Engineer: The surface this minibinder covers is a mostly helical face, with an adjoining loop, of a HEPN domain-containing protein from Flavobacteriales.

The target sequence is METEAIKYFVNAAQKLDQANKELFKPEEDIVTYLVCKNSQYAIENYLKGYLLRKGIEPNEHQTIDGLYEQCKIINKDFEKVDLSEFNCKSSLDLDSKYCNNVSKVNKCFDAADSLDTFLRQQKII

The starting binder is NKEVEEFVDEMVEEMAEHMRANGGRVDLEALIRLSKKLAKKMKKLGVSPKEAKEYLKEFREKAQLAYGEIKKEVRKKERNN

Modelled complex:
Amino acid sequence: METEAIKYFVNAAQKLDQANKELFKPEEDIVTYLVCKNSQYAIENYLKGYLLRKGIEPNEHQTIDGLYEQCKIINKDFEKVDLSEFNCKSSLDLDSKYCNNVSKVNKCFDAADSLDTFLRQQKII
Amino acid sequence: NKEVEEFVDEMVEEMAEHMRANGGRVDLEALIRLSKKLAKKMKKLGVSPKEAKEYLKEFREKAQLAYGEIKKEVRKKERNN
């Protein structure tokens, strides 16, 4: 049953939506770390949902980079999703203050949004 | 205030054009720049700070809606570059 994969995709889409809503707040109201935290969560859940749909149980200790490499092994087209500029690549980065400026926040959201777009264009979600 | 509403719509369209030129991606620096342009216009027109805050919120909400429509277009035209 696809229940667990669907849960990951729904969670990811909800977090992406939360990041988007935060991003469009007036500059003085934006909680920058929430944009990056929600973007990272979306990326992690999209990748985990994909792996589950392909019959691969995600390791609970995997980084975004590890999940991304696994997805690329299964589907070479994942190379089209550029996560190289994503500034918050691990849970430690989510707690760091370096996700506190406009440029980094924008790149975090762009990475998550590009993954969502890719998955929808591939008809995976 | 009709003049302010028309300028809000102009700023939303300018942001939408920017997002289309940017592959459908949000440019937060552009969003902030246009917000400041709107704020300056409202100050010149004598809009109260409280009313100005509401118009700035309206701009952001309309820009977010424009983003949503543009994202749908990008999804349909994946190789339109």
């Amino acid at each position: 049953m696809e229940t667990e994969a669907i849960k990951y995709f729904v969670n990811a889409a909800q977090k992406l939506d939360q990041a988007n809503k935060e991003l469009f707040k007036p500059e003085e109201d934006i909680v920058t770390y929430l944009v990056c935290k929600n973007s990272q969560y979306a990326i992690e859940n999209y990748l985990k949902g994909y792996l589950l749909r392909k019959g691969i149980e995600p390791n609970e200790h995997q980084t975004i980079d590890g999940l991304y490499e696994q997805c690329k092994i299964i589907n070479k087209d994942f190379e089209k999703v550029d996560l190289s500029e994503f500034n918050c690549k691990s849970s430690l980065d989510l707690d760091s203050k370096y996700c506190n400026n406009v440029s980094k926040v924008n790149k975090c959201f762009d990475a998550a949004d590009s993954l969502d777009t890719f998955l929808r264009q591939q008809k995976i979600i | 205030n009709k003049e302010v509403e028309e300028f809000v719509d102009e700023m939303v369209e300018e942001m939408a054009e920017h997002m289309r030129a940017n592959g459908g991606r949000v440019d937060l620096e552009a969003l902030i720049r246009l917000s400041k342009k709107l704020a300056k216009k409202m100050k010149k027109l004598g809009v109260s700070p409280k009313e100005a805050k509401e118009y700035l919120k309206e701009f952001r909400e309309k820009a977010q809606l424009a983003y949503g429509e543009i994202k749908k277009e990008v999804r349909k035209k994946e190789r339109n570059n």

How do they meet?

Analyst: Every structure and outcome here is computed, with nothing measured in an experiment. Binder V26, L31, A63, Q64 and Y67 gather around target F24, while the backbone at binder V26 and L28 hydrogen-bonds to target N106. Further along the binder's third helix, K71 pairs with target D113 and D116.

Engineer: Binder R75, on that helix, forms a salt bridge with target D116 and lies against target R120. Is R75W predicted to outperform the starting design at binding?

Analyst: Yes, it outperforms in the prediction and becomes the parent, the design that further mutations build on. The tryptophan rests on target T117 and R120. Replacing repulsion between two arginines with a broad packing surface probably outweighs the lost salt bridge.

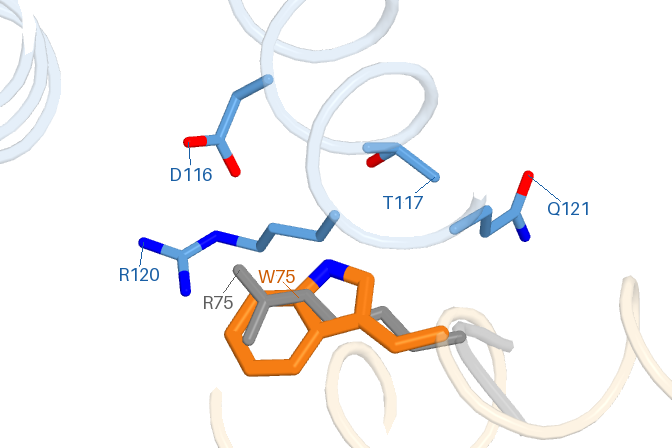
R75W beside target D116, T117, R120 and Q121, with the old side chain gray, the new one orange and target residues blue. The close-ups each come from a single predicted structure, whose polar contacts are dashed; a bond that most other predictions lack is treated as absent in the text.

Engineer: Binder L28, in the second helix, touches target L23, V102 and N106, and binder A63 touches target F24. Does L28V with A63R improve predicted affinity?

Analyst: No, predicted affinity drops sharply, and no reliable bound arrangement emerges. Valine may reach too little, or arginine may crowd target F24, but the two effects can't be separated.

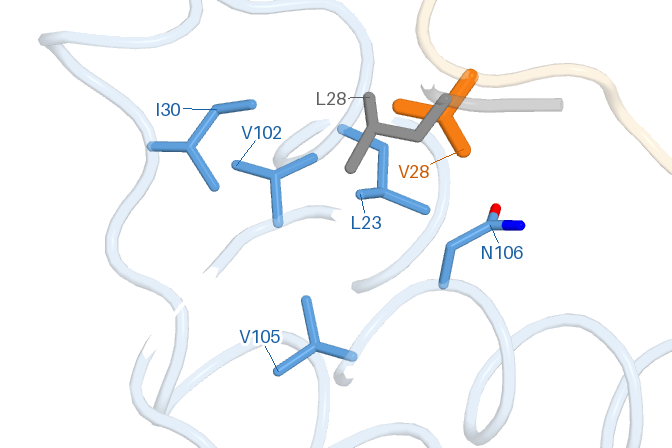
L28V among target L23, I30, V102, V105 and N106.

Engineer: Binder E78, late in the third helix, leans on target Q121. Is E78Y a gain, a loss or neutral for modelled binding?

Analyst: Neutral, so the parent stays. Tyrosine meets the same glutamine, and its ring apparently adds little.

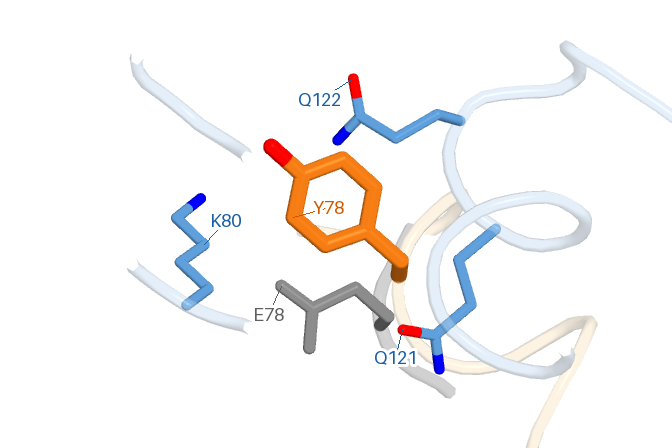
E78Y with target K80, Q121 and Q122.

Engineer: Binder K36, in the second helix, has no consistent partner. Binder A63 and Q64 touch target F24, and Q64 hydrogen-bonds to target N20. Does the K36R, A63P, Q64K variant outperform the parent?

Analyst: No, it is predicted to underperform badly, and it can't be placed with confidence. Proline disrupting the third helix is a plausible cause, though it isn't tested alone.

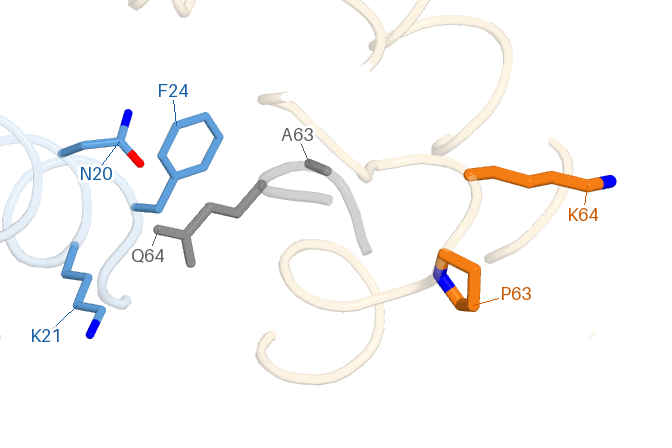
Q64K and A63P, overlaid on the parent's pose, with target N20, K21 and F24.

Engineer: Binder R25, in a loop, grazes target D110, and binder E29, in the second helix, grazes target V102 and N106. Do R25H and E29V improve affinity?

Analyst: No, computed affinity drops. Histidine settles against target D110, valine has no lasting contact, and binder R60 picks up target K25. These contacts don't explain the decline.

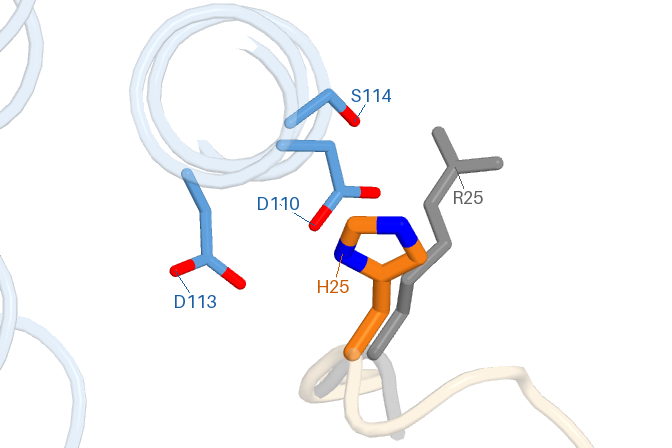
R25H near target D110, D113 and S114.

Engineer: Binder L28 sits against target L23, V102 and N106. Binder K71 pairs with target D113 and hydrogen-bonds to target T117, while binder R79 lies near the like-charged target K123. How would you label L28F, K71A and R79K together?

Analyst: A large predicted loss, with no trustworthy pose. Phenylalanine may be too bulky for its niche, and alanine can't make the salt bridge. Either could contribute.

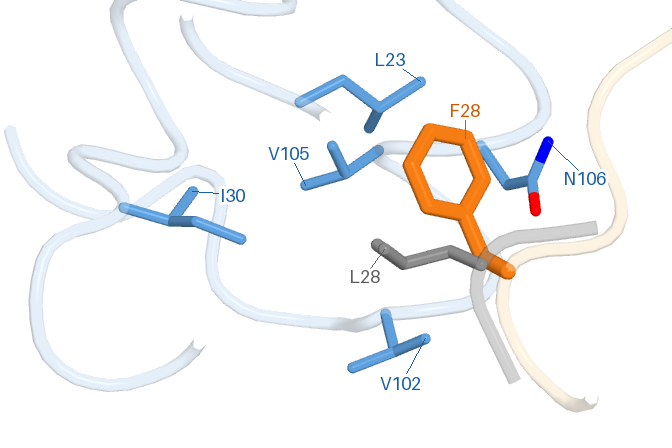
L28F, overlaid on the parent's pose, with target L23, I30, V102, V105 and N106.

Engineer: Binder Q64 and Y67 both contact target N20 and F24, and the tyrosine also touches target F109 and hydrogen-bonds to target D113. Does Q64R with Y67H outperform the parent?

Analyst: Yes, it is predicted to bind better, and both mutations carry forward. Arginine lies along target N20, K21 and F24. Histidine keeps both aromatic contacts and hydrogen-bonds to target N20 and D113, so a compact polar ring may suit this mixed patch, though the credit belongs to the pair. Elsewhere, binder K57 reaches target P26, and binder K71 loses its hydrogen bond to target T117.

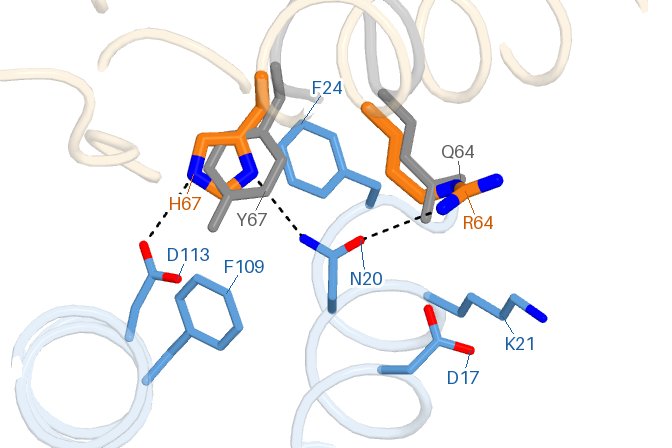
Y67H and Q64R with target D17, N20, K21, F24, F109 and D113.

Engineer: Binder R60, in the third helix, covers target F24, K25 and P26 and hydrogen-bonds to that lysine's backbone. Binder K36 and E78 have no steady partners in this parent. Do K36R, R60L and E78G improve affinity?

Analyst: Yes, predicted affinity improves, making this the parent. Leucine covers the same three residues, binder R36 forms a salt bridge with target E27, and glycine just brushes target Q121. Binder K53 and L56 gain contact with target P26, while binder W75 leaves target T117. Leucine plausibly suits the nonpolar phenylalanine and proline rings, but no single mutation is isolated.

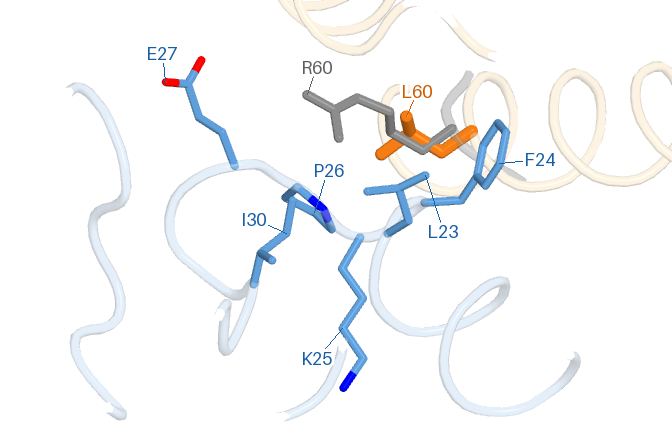
R60L with target L23, F24, K25, P26, E27 and I30.

Engineer: In the binder's loop, V26 contacts target L23, F24 and N106, and D27 skims that asparagine. Binder L60 spans target F24 to P26. Are V26A, D27N and L60K together a gain, a loss or neutral?

Analyst: A large loss in modelled binding. Binder N27 hydrogen-bonds to target N106, and binder R25 pairs with target D110, but alanine retains only target F24. Lysine touches target F24 and the K25 backbone while missing P26, and binder K53 loses salt bridges to target E28 and D29. The new polar contacts seem unable to replace the lost packing and charge pairs.

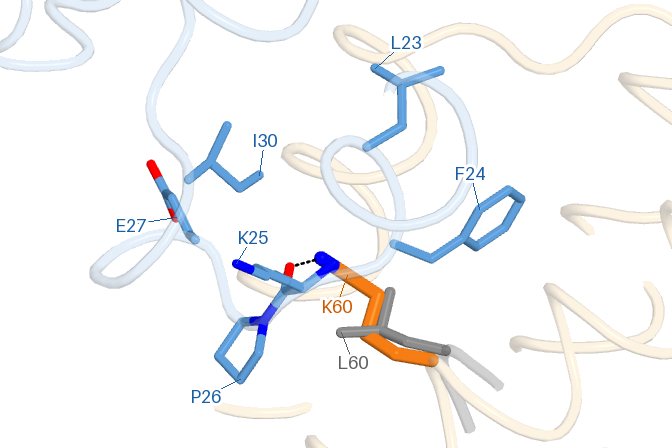
L60K with target L23, F24, K25, P26, E27 and I30.

Engineer: Binder R79, near the end of the third helix, hydrogen-bonds to the backbone of target R120 and touches target Q121 and K123. Does R79A outperform the parent?

Analyst: No, they are predicted to perform alike, and R79 stays. Alanine makes no stable contact, while binder W75 regains target T117. That may compensate, or these peripheral contacts may simply be worth little.

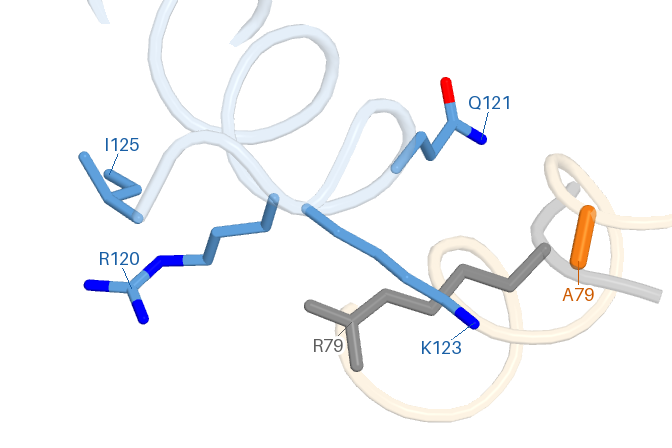
R79A near target R120, Q121, K123 and I125.

Engineer: Binder E29 lightly touches target V102 and N106, and binder R36 pairs with target E27. Do E29M and R36K improve affinity?

Analyst: No, expected affinity is steady, so neither is kept. Methionine rests on target V102, and lysine scarcely reaches target E27. Either the salt bridge matters little or the new packing offsets its loss.

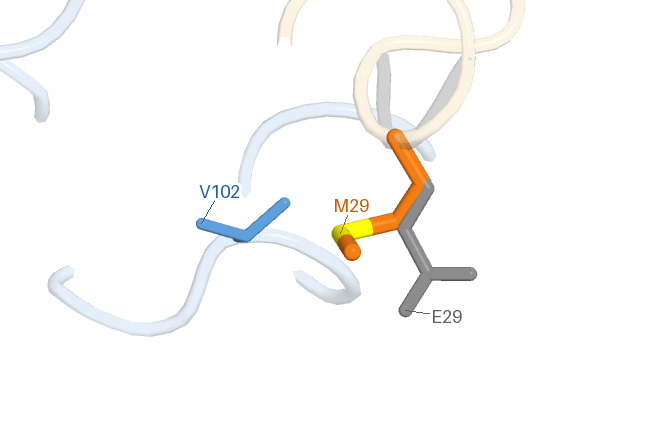
E29M beside target V102.

Engineer: Binder K53, in the third helix, touches target P26 and pairs with target E28 and D29. What label does K53R get?

Analyst: Neutral for predicted binding, and the parent stands. Arginine keeps both salt bridges, although it and binder K57 no longer touch target P26. Positive charge seems to matter more here than exact shape.

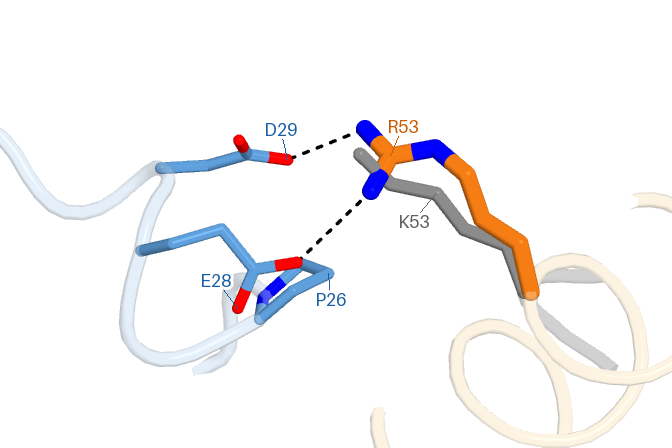
K53R with target P26, E28 and D29.

Engineer: Binder G24, in the loop, grazes target D113. Binder L28 nestles against target L23, V102 and N106, and binder K71 pairs with target D113 and D116. Does the G24V, L28K, K71L variant outperform the parent?

Analyst: No, it underperforms by a wide predicted margin. Valine finds no regular partner, and lysine hydrogen-bonds to the backbone of target L23 and K25. Leucine loses both salt bridges, and binder H67 loses its hydrogen bond to target N20 and its contact with target F109. Putting charge into a nonpolar niche while removing it from beside an acidic patch is the likely problem.

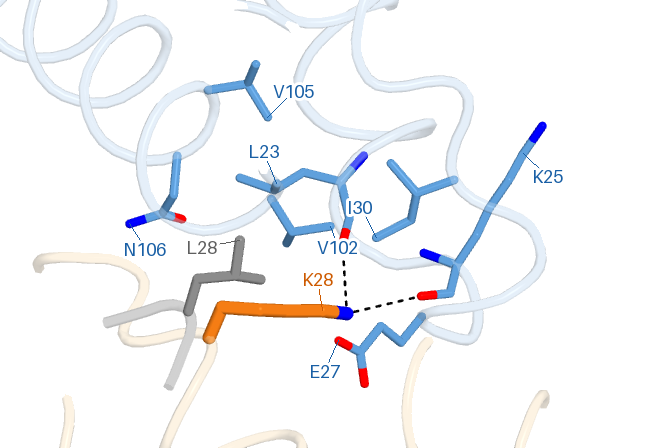
L28K among target L23, K25, E27, I30, V102, V105 and N106.

Engineer: Binder R36 pairs with target E27, binder L60 covers target F24 to P26, and the backbone of binder V74 hydrogen-bonds to target Q121. Do R36K, L60D and V74A improve affinity?

Analyst: No, computed affinity falls steeply. Alanine keeps the backbone bond, lysine only skims target E27, and aspartate holds just target F24. Binder K53 also loses target P26, E28 and D29. Since R36K is tolerated alongside E29M, suspicion falls on aspartate, a short, charged side chain facing nonpolar rings near acidic residues.

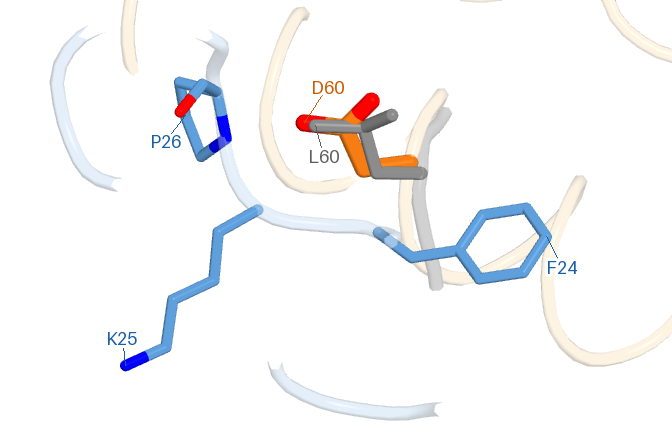
L60D with target F24, K25 and P26.

Engineer: Binder I32, in the second helix, lies against target E27. Binder R64 now pairs with target D17, hydrogen-bonds to target N20 and touches target K21 and F24. Is I32S with R64K a gain, a loss or neutral?

Analyst: A large predicted loss. Serine hydrogen-bonds to target E27, but binder R36 loses its salt bridge there. Lysine keeps target K21 and F24 while losing D17 and N20. Arginine's forked tip may supply bonds that lysine can't, though losing isoleucine's bulk could also matter.

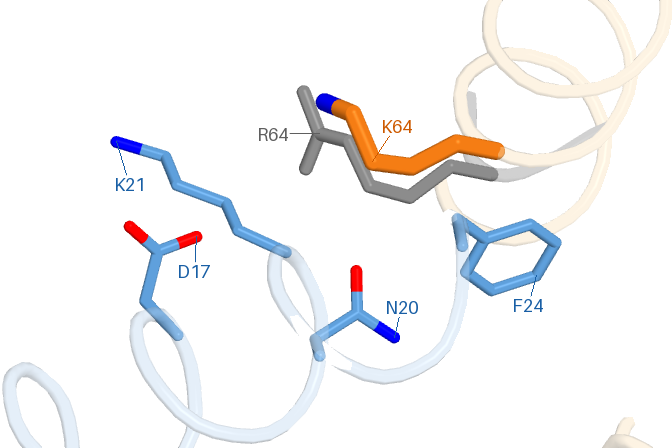
R64K with target D17, N20, K21 and F24.

Engineer: Binder R36 pairs with target E27, binder L56 touches target P26, and binder K71 pairs with target D113 and D116. Does the R36E, L56I, K71E variant outperform the parent?

Analyst: No, it is predicted to bind far worse, and its position on the target is uncertain. Both glutamates would face acidic residues, so repulsion is likely. The isoleucine's part is unknown.

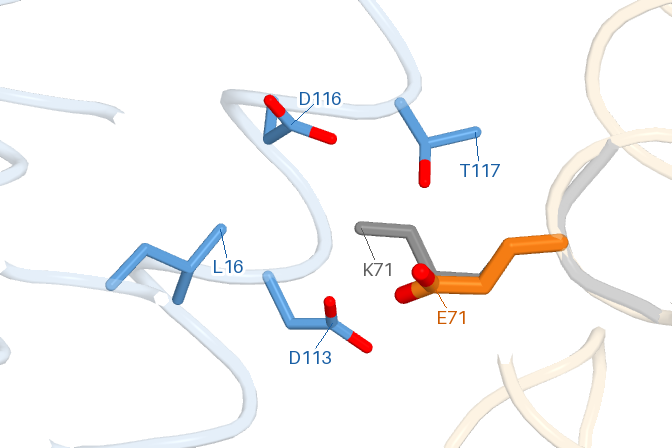
K71E, overlaid on the parent's pose, with target L16, D113, D116 and T117.

Engineer: Does K71P alone, replacing that same partner of target D113 and D116, improve affinity?

Analyst: No, predicted affinity drops heavily, with no dependable complex. Proline removes the charge and probably distorts the helix, so the loss can't be assigned to charge alone.

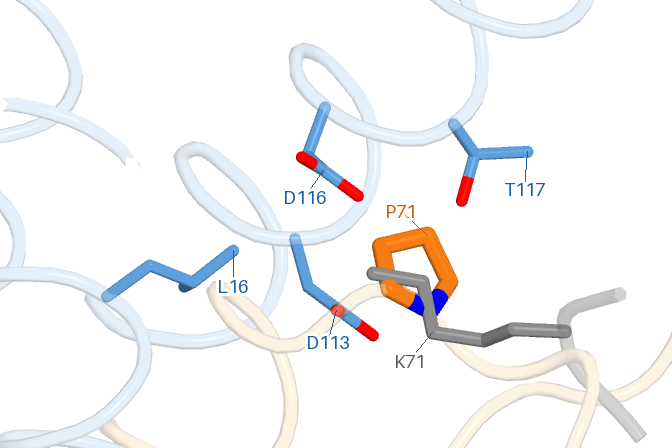
K71P, overlaid on the parent's pose, with target L16, D113, D116 and T117.

Engineer: Which design comes out best overall?

Analyst: The one carrying K36R, R60L, Q64R, Y67H, R75W and E78G. It is predicted to bind far better than the start, with a confidently modelled interface.

Its sequence is NKEVEEFVDEMVEEMAEHMRANGGRVDLEALIRLSRKLAKKMKKLGVSPKEAKEYLKEFLEKARLAHGEIKKEVWKKGRNN

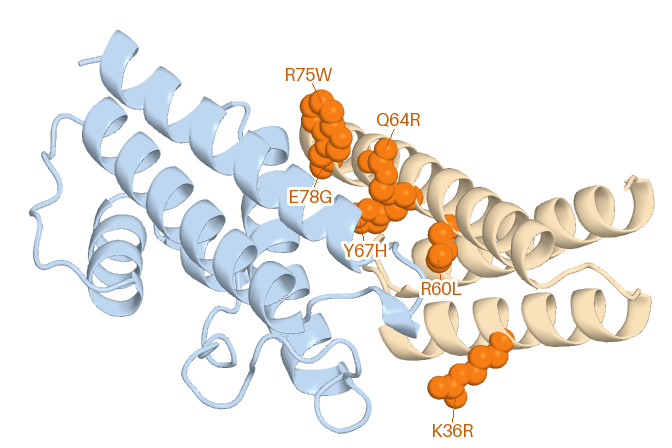
The final complex, with the target pale blue, the binder pale orange and side chains that differ from the start as orange spheres.

Engineer: What does this target want from a binder?

Analyst: The predictions favor nonpolar cover over target L23, F24, P26 and V102, supplied by binder V26, L28, L31, L56, L60 and a small A63. Around that, they favor positive charges facing acids: binder K71 at target D113 and D116, binder R64 at target D17, and lysine or arginine at binder position 53 for target E28 and D29. They also favor binder H67 linking target N20 and D113, and tryptophan at binder position 75 against target R120. Binder positions 78 and 79 appear tolerant, and position 36 seems to accept lysine or arginine.

The predictions disfavor proline in the third helix, acids facing the target's acidic patches, and resizing or charging the central nonpolar side chains. Most of these preferences are inferred from combined mutations, and only R75W shows a predicted gain on its own.